The tail assembly chaperone from Queuovirinae poses a mixed chemical problem. Its binding site is mostly helical, with small alanines and greasy side chains lying among glutamates, lysines and arginines. A binder has to cover the nonpolar patches while accommodating the charges beside them. All the structures and outcomes here come from computed models assessed at the interface, and none has been measured.

The target sequence: MEEFFTRQKACEGKKVPLYKPNGEPSEHWFKIRGVDSDQFKEAETAAKRKAIELAQIEDVKERAEAVRTTELACIAALVADWSFEQECTTDNVVNFLREAPQIADMVNRFAANRKSFFA

The starting design, a 69-residue minibinder: SRDEIIDKIIESLEKVFNKNKGKSGEEILEKMVDKAEEIIDEFDDDPPFSALMIEAIVYAAELVKKAKQ

Co-folded model of the target and the binder:
């Protein structure tokens, strides 16, 4: 029965090594939650509600920035912990992912792959 | 492709909007959001919440807002 329980494994998360932009390995890692995690589902709900509010922003550039920040906050909910010295808070993760979009892409891909959490 | 998914979402949201004229803005928006989620799930291979879904909701809310002005 439990061999089908993706929610529990998604909440536990899994350490994933980070690679430098040039492809070389680094000493750093993220602990990434899966898409079935409670933390991600809560973030997803909050992001949907926030998106409705963003429609009130008339300035196109301002709205696009707010949409990106909202997306990054949702991705940041997948990051349970990291190896960096800074505290792993939503704000700190969002700021990191804004400057490292390739890592945001990796987090998304890893979290969506349920198989990765059953090793 | 992403462009094809975007086009399908826009077309489908406009259909839902037009089919539900006369209902409350909140009801129309809820139906449009449900439709966008359905389409994105069809084309995505178990992905996390995406910018595509956020943009779809923004578009839907804009459409409802303009219609109620």

The binder lays its third helix along the site, helped by the loop before it and by its second helix. Each round makes one swap in the parent sequence, meaning the best design so far.

Round 1 is E55R, at a glutamate in the binder's third helix that rests against the target's Val67. The variant is predicted to bind about as tightly as the parent sequence, which stays. The arginine forms a salt bridge with target Glu71, and binder Lys65 reaches the target's Glu58 and Ala55 backbone, but binder Val58 leaves that alanine. The gains and losses may cancel.

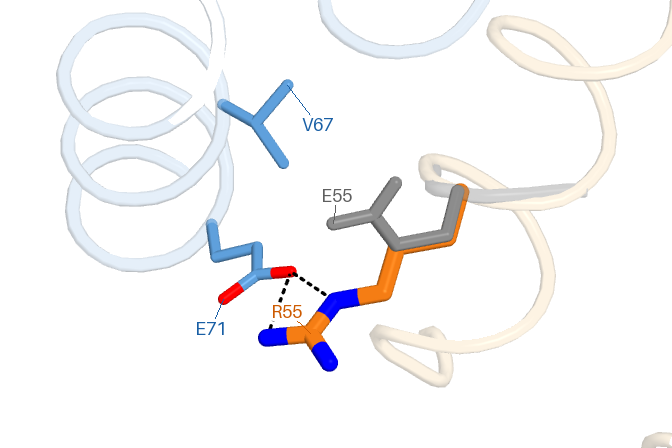
E55R beside target Val67 and Glu71, with the old side chain in gray, the new one in orange and target residues in blue. The close-ups each come from a single predicted structure, whose polar contacts are dashed; only those that persist from model to model count as bonds in the text.

Round 2 tries F49R. The binder's Phe49, early in the third helix, lies against the target's Phe40, Glu44, Ala47, Lys48 and Cys74. The predicted effect on binding is beneficial, and the swap is carried forward. The arginine makes no lasting contact itself. Binder Pro48 leaves target Val35 and Ala112, while binder Ser50, Met53 and Glu55 settle against target Cys74, Lys48 and Glu71, respectively. Removing the bulky ring may let the helix seat better.

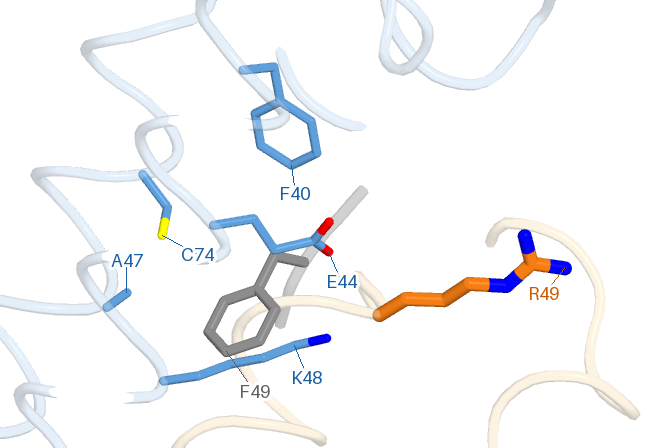
F49R with target Phe40, Glu44, Ala47, Lys48 and Cys74.

Round 3 changes that same unengaged arginine with R49K. In the model, this boosts binding greatly, and the variant becomes the parent sequence. Lysine has no steady partner either, but the preceding loop gains a hold: the backbone of binder Asp45 hydrogen-bonds to target Asn108, and binder Pro48 meets target Ile75. Binder Lys65 gives up its backbone hydrogen bond. The benefit seems indirect, perhaps because a slimmer side chain gives the loop room.

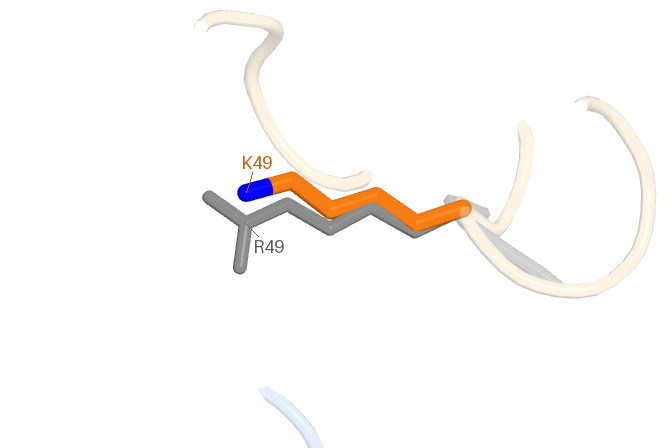
R49K, with no target residue near enough to draw.

Round 4 makes P48Y in that loop, where the proline touches the target's Ile75 and Asn108. Of the two, the parent sequence is the better predicted binder. The tyrosine hydrogen-bonds to target Asp105 and its neighbors find new partners, but binder Asp45 loses target Asn108 and Ala112. Proline's rigid ring may be what shapes the loop for those contacts.

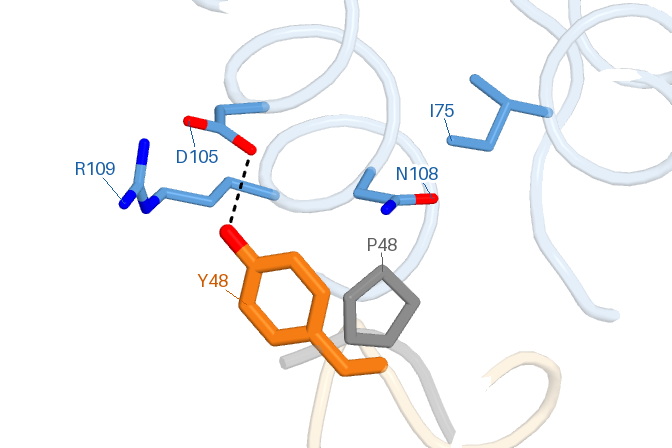
P48Y with target Ile75, Asp105, Asn108 and Arg109.

Round 5, E37D, shortens a glutamate in the binder's second helix that forms a salt bridge with target Lys48. Here predicted binding holds steady, and the parent sequence is kept. Aspartate only grazes the lysine, while binder Ala61 moves against target Ile52. The bridge appears dispensable.

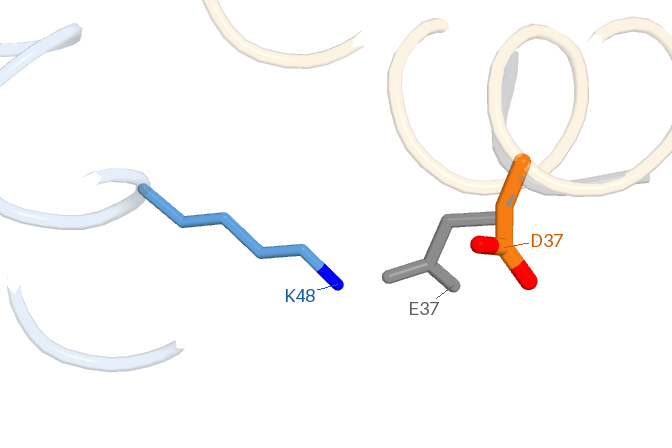
E37D with target Lys48.

Round 6 brings D7E to the binder's first helix, where Asp7 has no lasting contact with the target. The variant is expected to bind much like the parent sequence, so it is not adopted. Glutamate keeps the charge and also stays clear of the target, which probably explains the indifference.

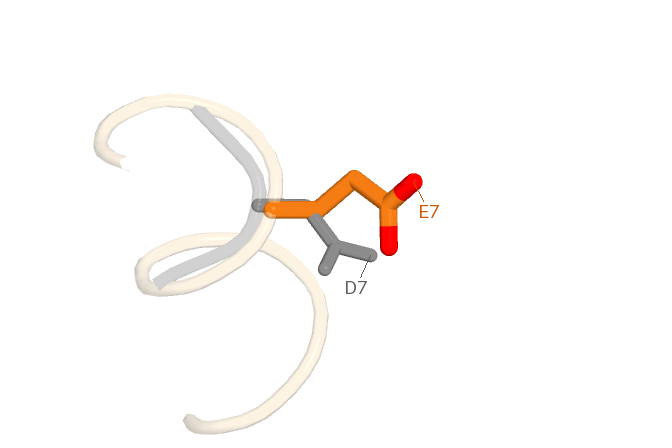
D7E, with no target residue within drawing range.

Round 7 is A51R, at a small residue in the binder's third helix that sits against target Glu71. The computed effect on binding is strongly detrimental. The arginine pairs with Glu71, but it also approaches the target's positively charged Arg68, and the binder's loop loses target Ile75, Asn108 and Ala112. Bulk and repulsion plausibly outweigh the new salt bridge.

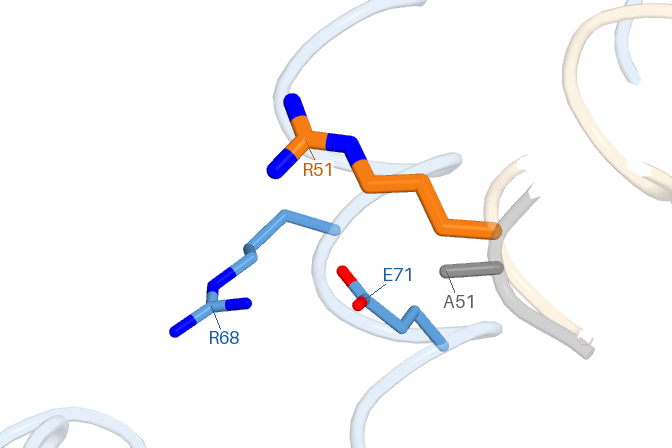
A51R with target Arg68 and Glu71.

Round 8 tries E62Q, removing the charge from a glutamate farther along the third helix that pairs with target Arg63. This swap reduces predicted binding. Glutamine rests on target Ala55 and Arg63 without a salt bridge, and the binder's distant loop again loses its hold on Ile75, Asn108 and Ala112. The cost could lie in that shift, which the local contacts do not explain.

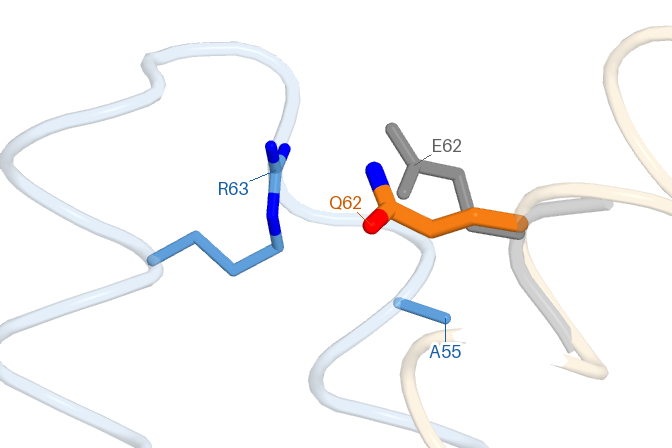
E62Q with target Ala55 and Arg63.

Round 9 makes I54L in the middle of the third helix, where the isoleucine nestles among the target's Ala47, Thr70 and Glu71. The parent sequence is the better predicted binder by a wide margin. The variant cannot be placed reliably on the target, so there are no new contacts to read. Leucine is just as greasy but branches farther from the backbone, suggesting that shape matters here.

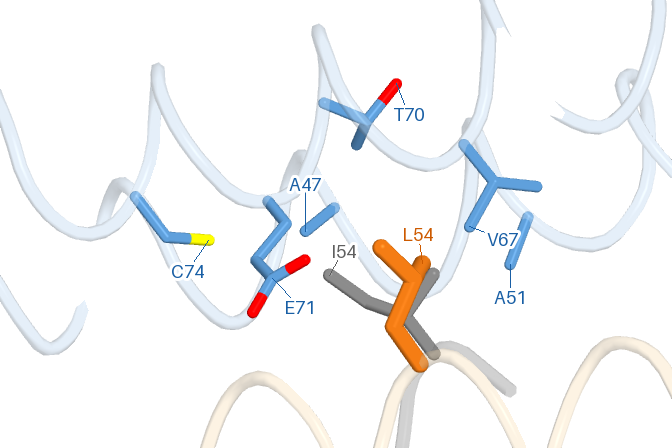
I54L with target Ala47, Ala51, Val67, Thr70, Glu71 and Cys74.

Round 10, A61E, enlarges a third-helix alanine that just brushes the target's Ile52 and Ala55. Here modelled binding drops. The glutamate presses against both residues, but they are nonpolar and offer its charge no partner. The likely cost is stripping water from a carboxylate.

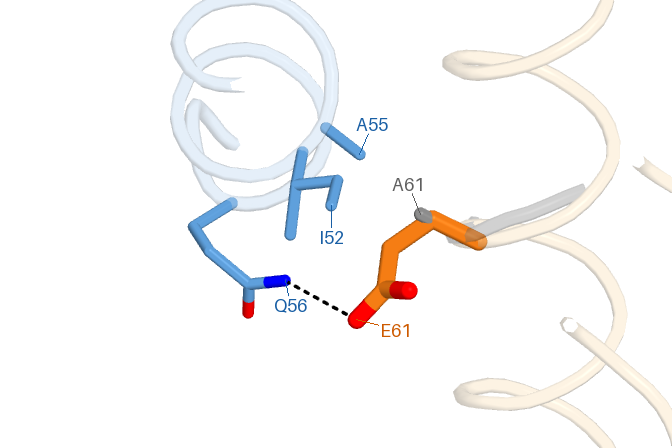
A61E with target Ile52, Ala55 and Gln56.

Round 11 brings S50I to the start of the third helix, where the serine touches target Cys74. This variant is predicted to bind far more loosely. Isoleucine keeps Cys74 and adds target Phe40, Glu44 and Lys48, much of the patch that binder Phe49 once covered. Meanwhile binder Asp45 loses its hydrogen bond, Pro48 leaves target Ile75, and Glu55 leaves target Glu71. Bulk in this corner may wedge the binder out of position.

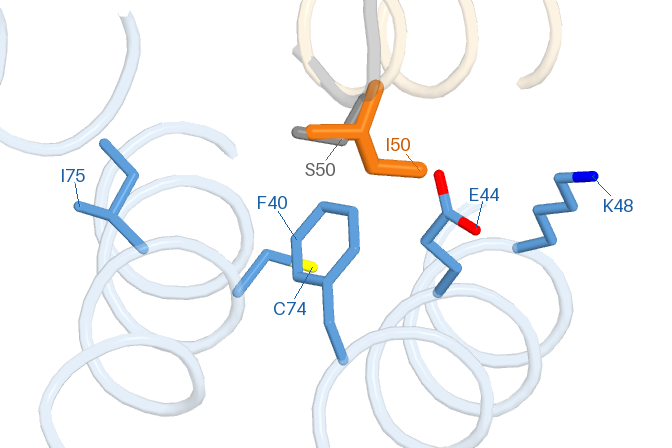
S50I with target Phe40, Glu44, Lys48, Cys74 and Ile75.

Round 12 is R2L, at an arginine in the binder's first helix that forms a salt bridge with target Glu71. For predicted binding, the swap is detrimental. Leucine finds no steady partner, and although binder Ser50 gains a hydrogen bond to target Glu44, the loop slips from Ile75, Asn108 and Ala112. The arginine may act as a tether.

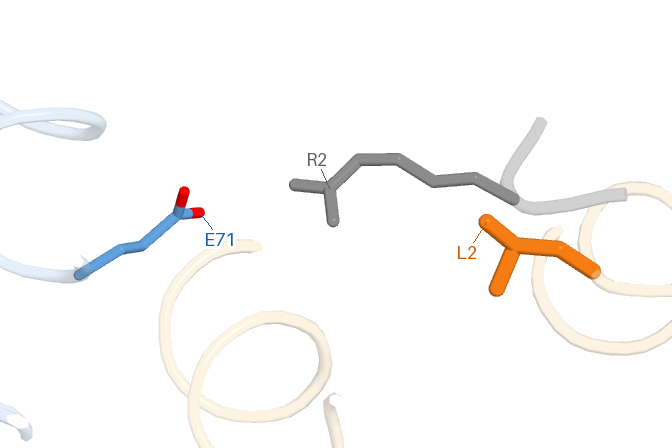
R2L with target Glu71.

Round 13 tries E62R, reversing the charge of the binder residue paired with target Arg63. In the model, binding is essentially unaltered, and the parent sequence stays. The new arginine lies close to Arg63's like charge, but it forms a salt bridge with target Glu58 and hydrogen-bonds to the backbone of target Ala55 and Ile57. These may compensate, even though binder Pro48 leaves target Ile75.

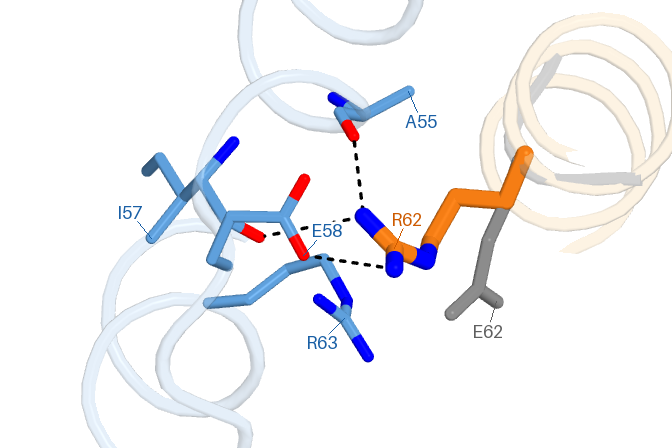
E62R with target Ala55, Ile57, Glu58 and Arg63.

Round 14 makes R2Y, again replacing the binder arginine that pairs with target Glu71. Between the two, the prediction favors the parent sequence. Tyrosine hardly reaches the glutamate, and the same loop contacts disappear as with leucine. Both results point to the positive charge as the useful feature.

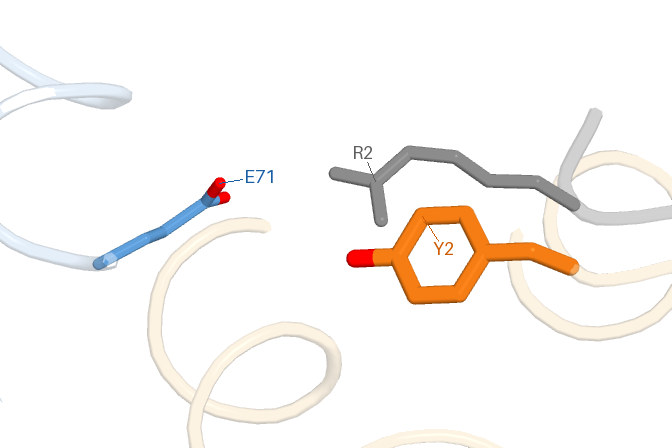
R2Y with target Glu71.

Round 15, E62F, puts an aromatic ring in place of the binder's salt bridge to target Arg63. Here computed binding stays level, and the parent sequence is retained. Phenylalanine lies against the arginine, as aromatic rings often do, and binder Ala61 meets target Ile52. A negative charge seems optional here. Unlike glutamine, both phenylalanine and arginine leave binder Asp45's hydrogen bond intact.

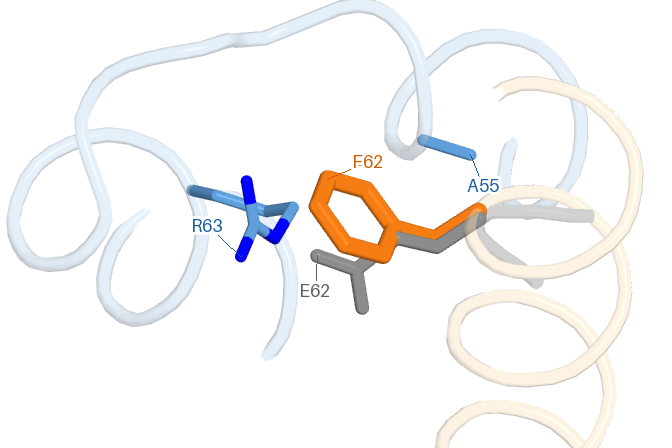
E62F with target Ala55 and Arg63.

Round 16 brings P48F to the binder's loop proline, which touches target Ile75 and Asn108. The variant is expected to bind more loosely. The ring spreads over target Asp105, Asn108 and Arg109, and binder Pro47 and Ser50 gain partners. Yet binder Asp45 loses its contacts and Ser50 leaves target Cys74. As with tyrosine, extra surface apparently cannot replace the loop shape that proline sets.

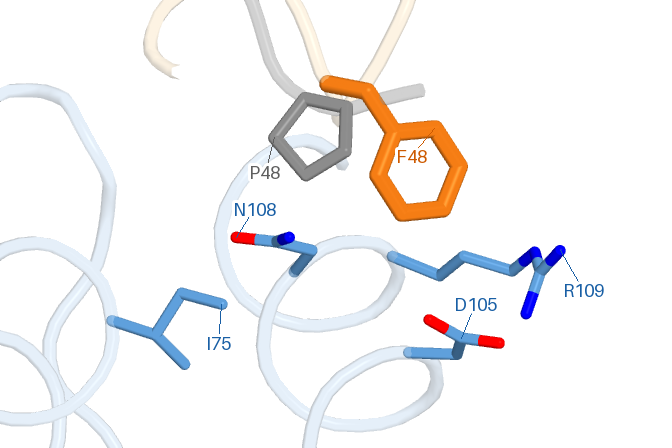
P48F with target Ile75, Asp105, Asn108 and Arg109.

Round 17 revisits E55R, now that binder Glu55 rests against target Glu71 despite their like charges. Its predicted effect on binding is strongly detrimental. The arginine makes the obvious salt bridge, but binder Asp45 loses its hydrogen bond, Pro48 leaves target Ile75, and Val58 leaves target Ala55. The swap was neutral with Phe49 in the binder, so its cost probably depends on the newer pose and its loop contacts.

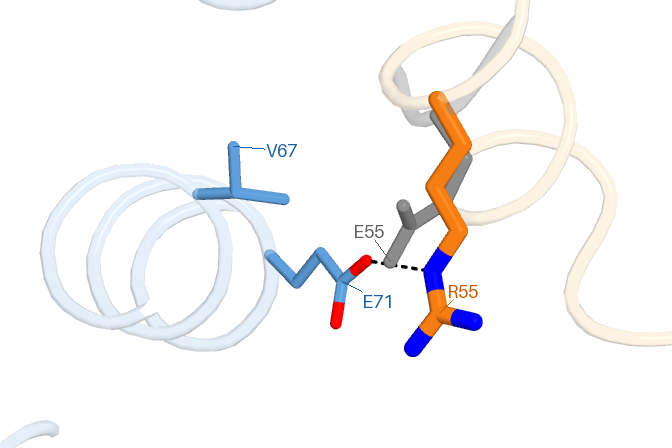
E55R in the Lys49 binder, with target Val67 and Glu71.

Round 18 is K65I, near the end of the third helix, where the lysine forms a salt bridge with target Glu58. In this binder, the swap reduces predicted binding. Isoleucine touches target Ala55 and Gln56 instead, and the binder's loop loses both its hydrogen bond to Asn108 and its contact with Ile75. The charge pair may steady the whole helix.

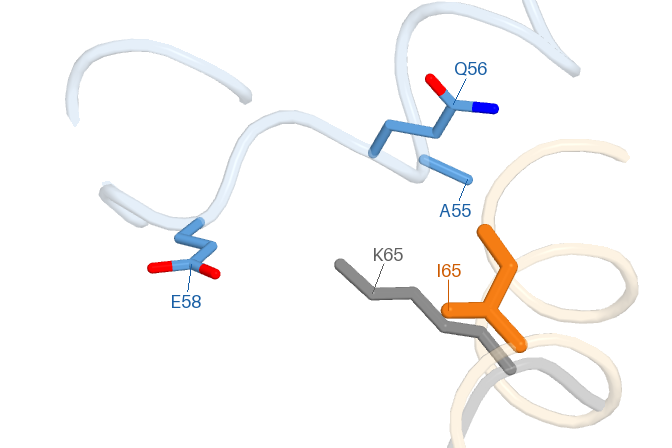
K65I with target Ala55, Gln56 and Glu58.

Round 19 tries I54D, at the binder isoleucine tucked among target Ala47, Thr70 and Glu71. The parent sequence is by far the better predicted binder. As with leucine, no trustworthy placement emerges. Aspartate would remove nonpolar bulk and bring a negative charge next to Glu71, both plausible reasons.

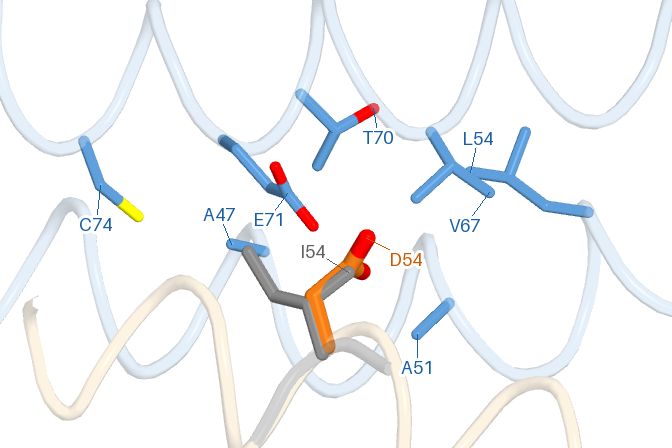
I54D laid onto the parent sequence's pose, with target Ala47, Ala51, Leu54, Val67, Thr70, Glu71 and Cys74.

The best design overall comes from round 3 and differs from the start only by F49K. It has a confidently modelled interface and is predicted to bind far better than the starting design.

Its sequence: SRDEIIDKIIESLEKVFNKNKGKSGEEILEKMVDKAEEIIDEFDDDPPKSALMIEAIVYAAELVKKAKQ

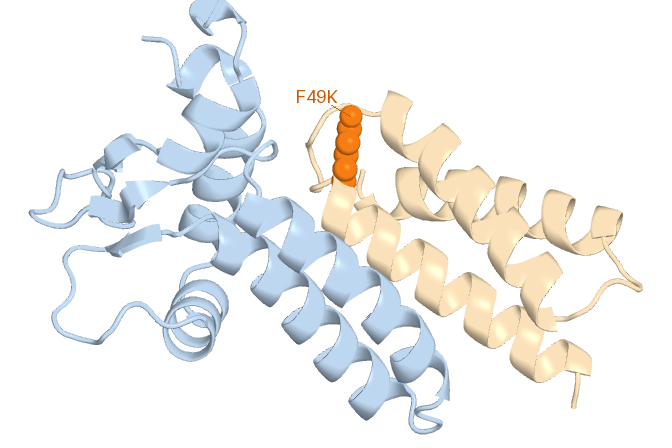
The final complex, with the target in pale blue, the binder in pale orange and the changed side chain, Lys49, as orange spheres.

For this target, the predictions favor a closely fitted helix secured at both ends. Binder Ile54 sits at the center, against target Ala47, Thr70 and Glu71, and even leucine fails to stand in for it. Binder Leu29, Met53, Ile57 and Val58 supply further nonpolar contact, though none was varied. Small side chains are favored at binder positions 50, 51 and 61, and lysine does best of those tried at 49, without steadily touching the target.

At one end, the models favor proline at binder position 48 and a loop that lets the Asp45 backbone reach target Asn108. Every variant seen to lose that hydrogen bond is predicted to bind worse. At the other end, they favor binder Lys65 paired with target Glu58, while binder Arg2 reaches in from the first helix to target Glu71. There is more latitude at binder positions 7 and 37, which accept either acidic residue, and at 62, which accepts glutamate, arginine or phenylalanine but does worse with glutamine.

The predictions argue against aromatic rings at binder positions 48 and 49, extra bulk at 50, an acid at 54 or 61, and arginine at 51 or, in the improved binder, at 55. On this surface, a new salt bridge or a wider contact patch tends not to pay if it disturbs the seating of the helix and loop.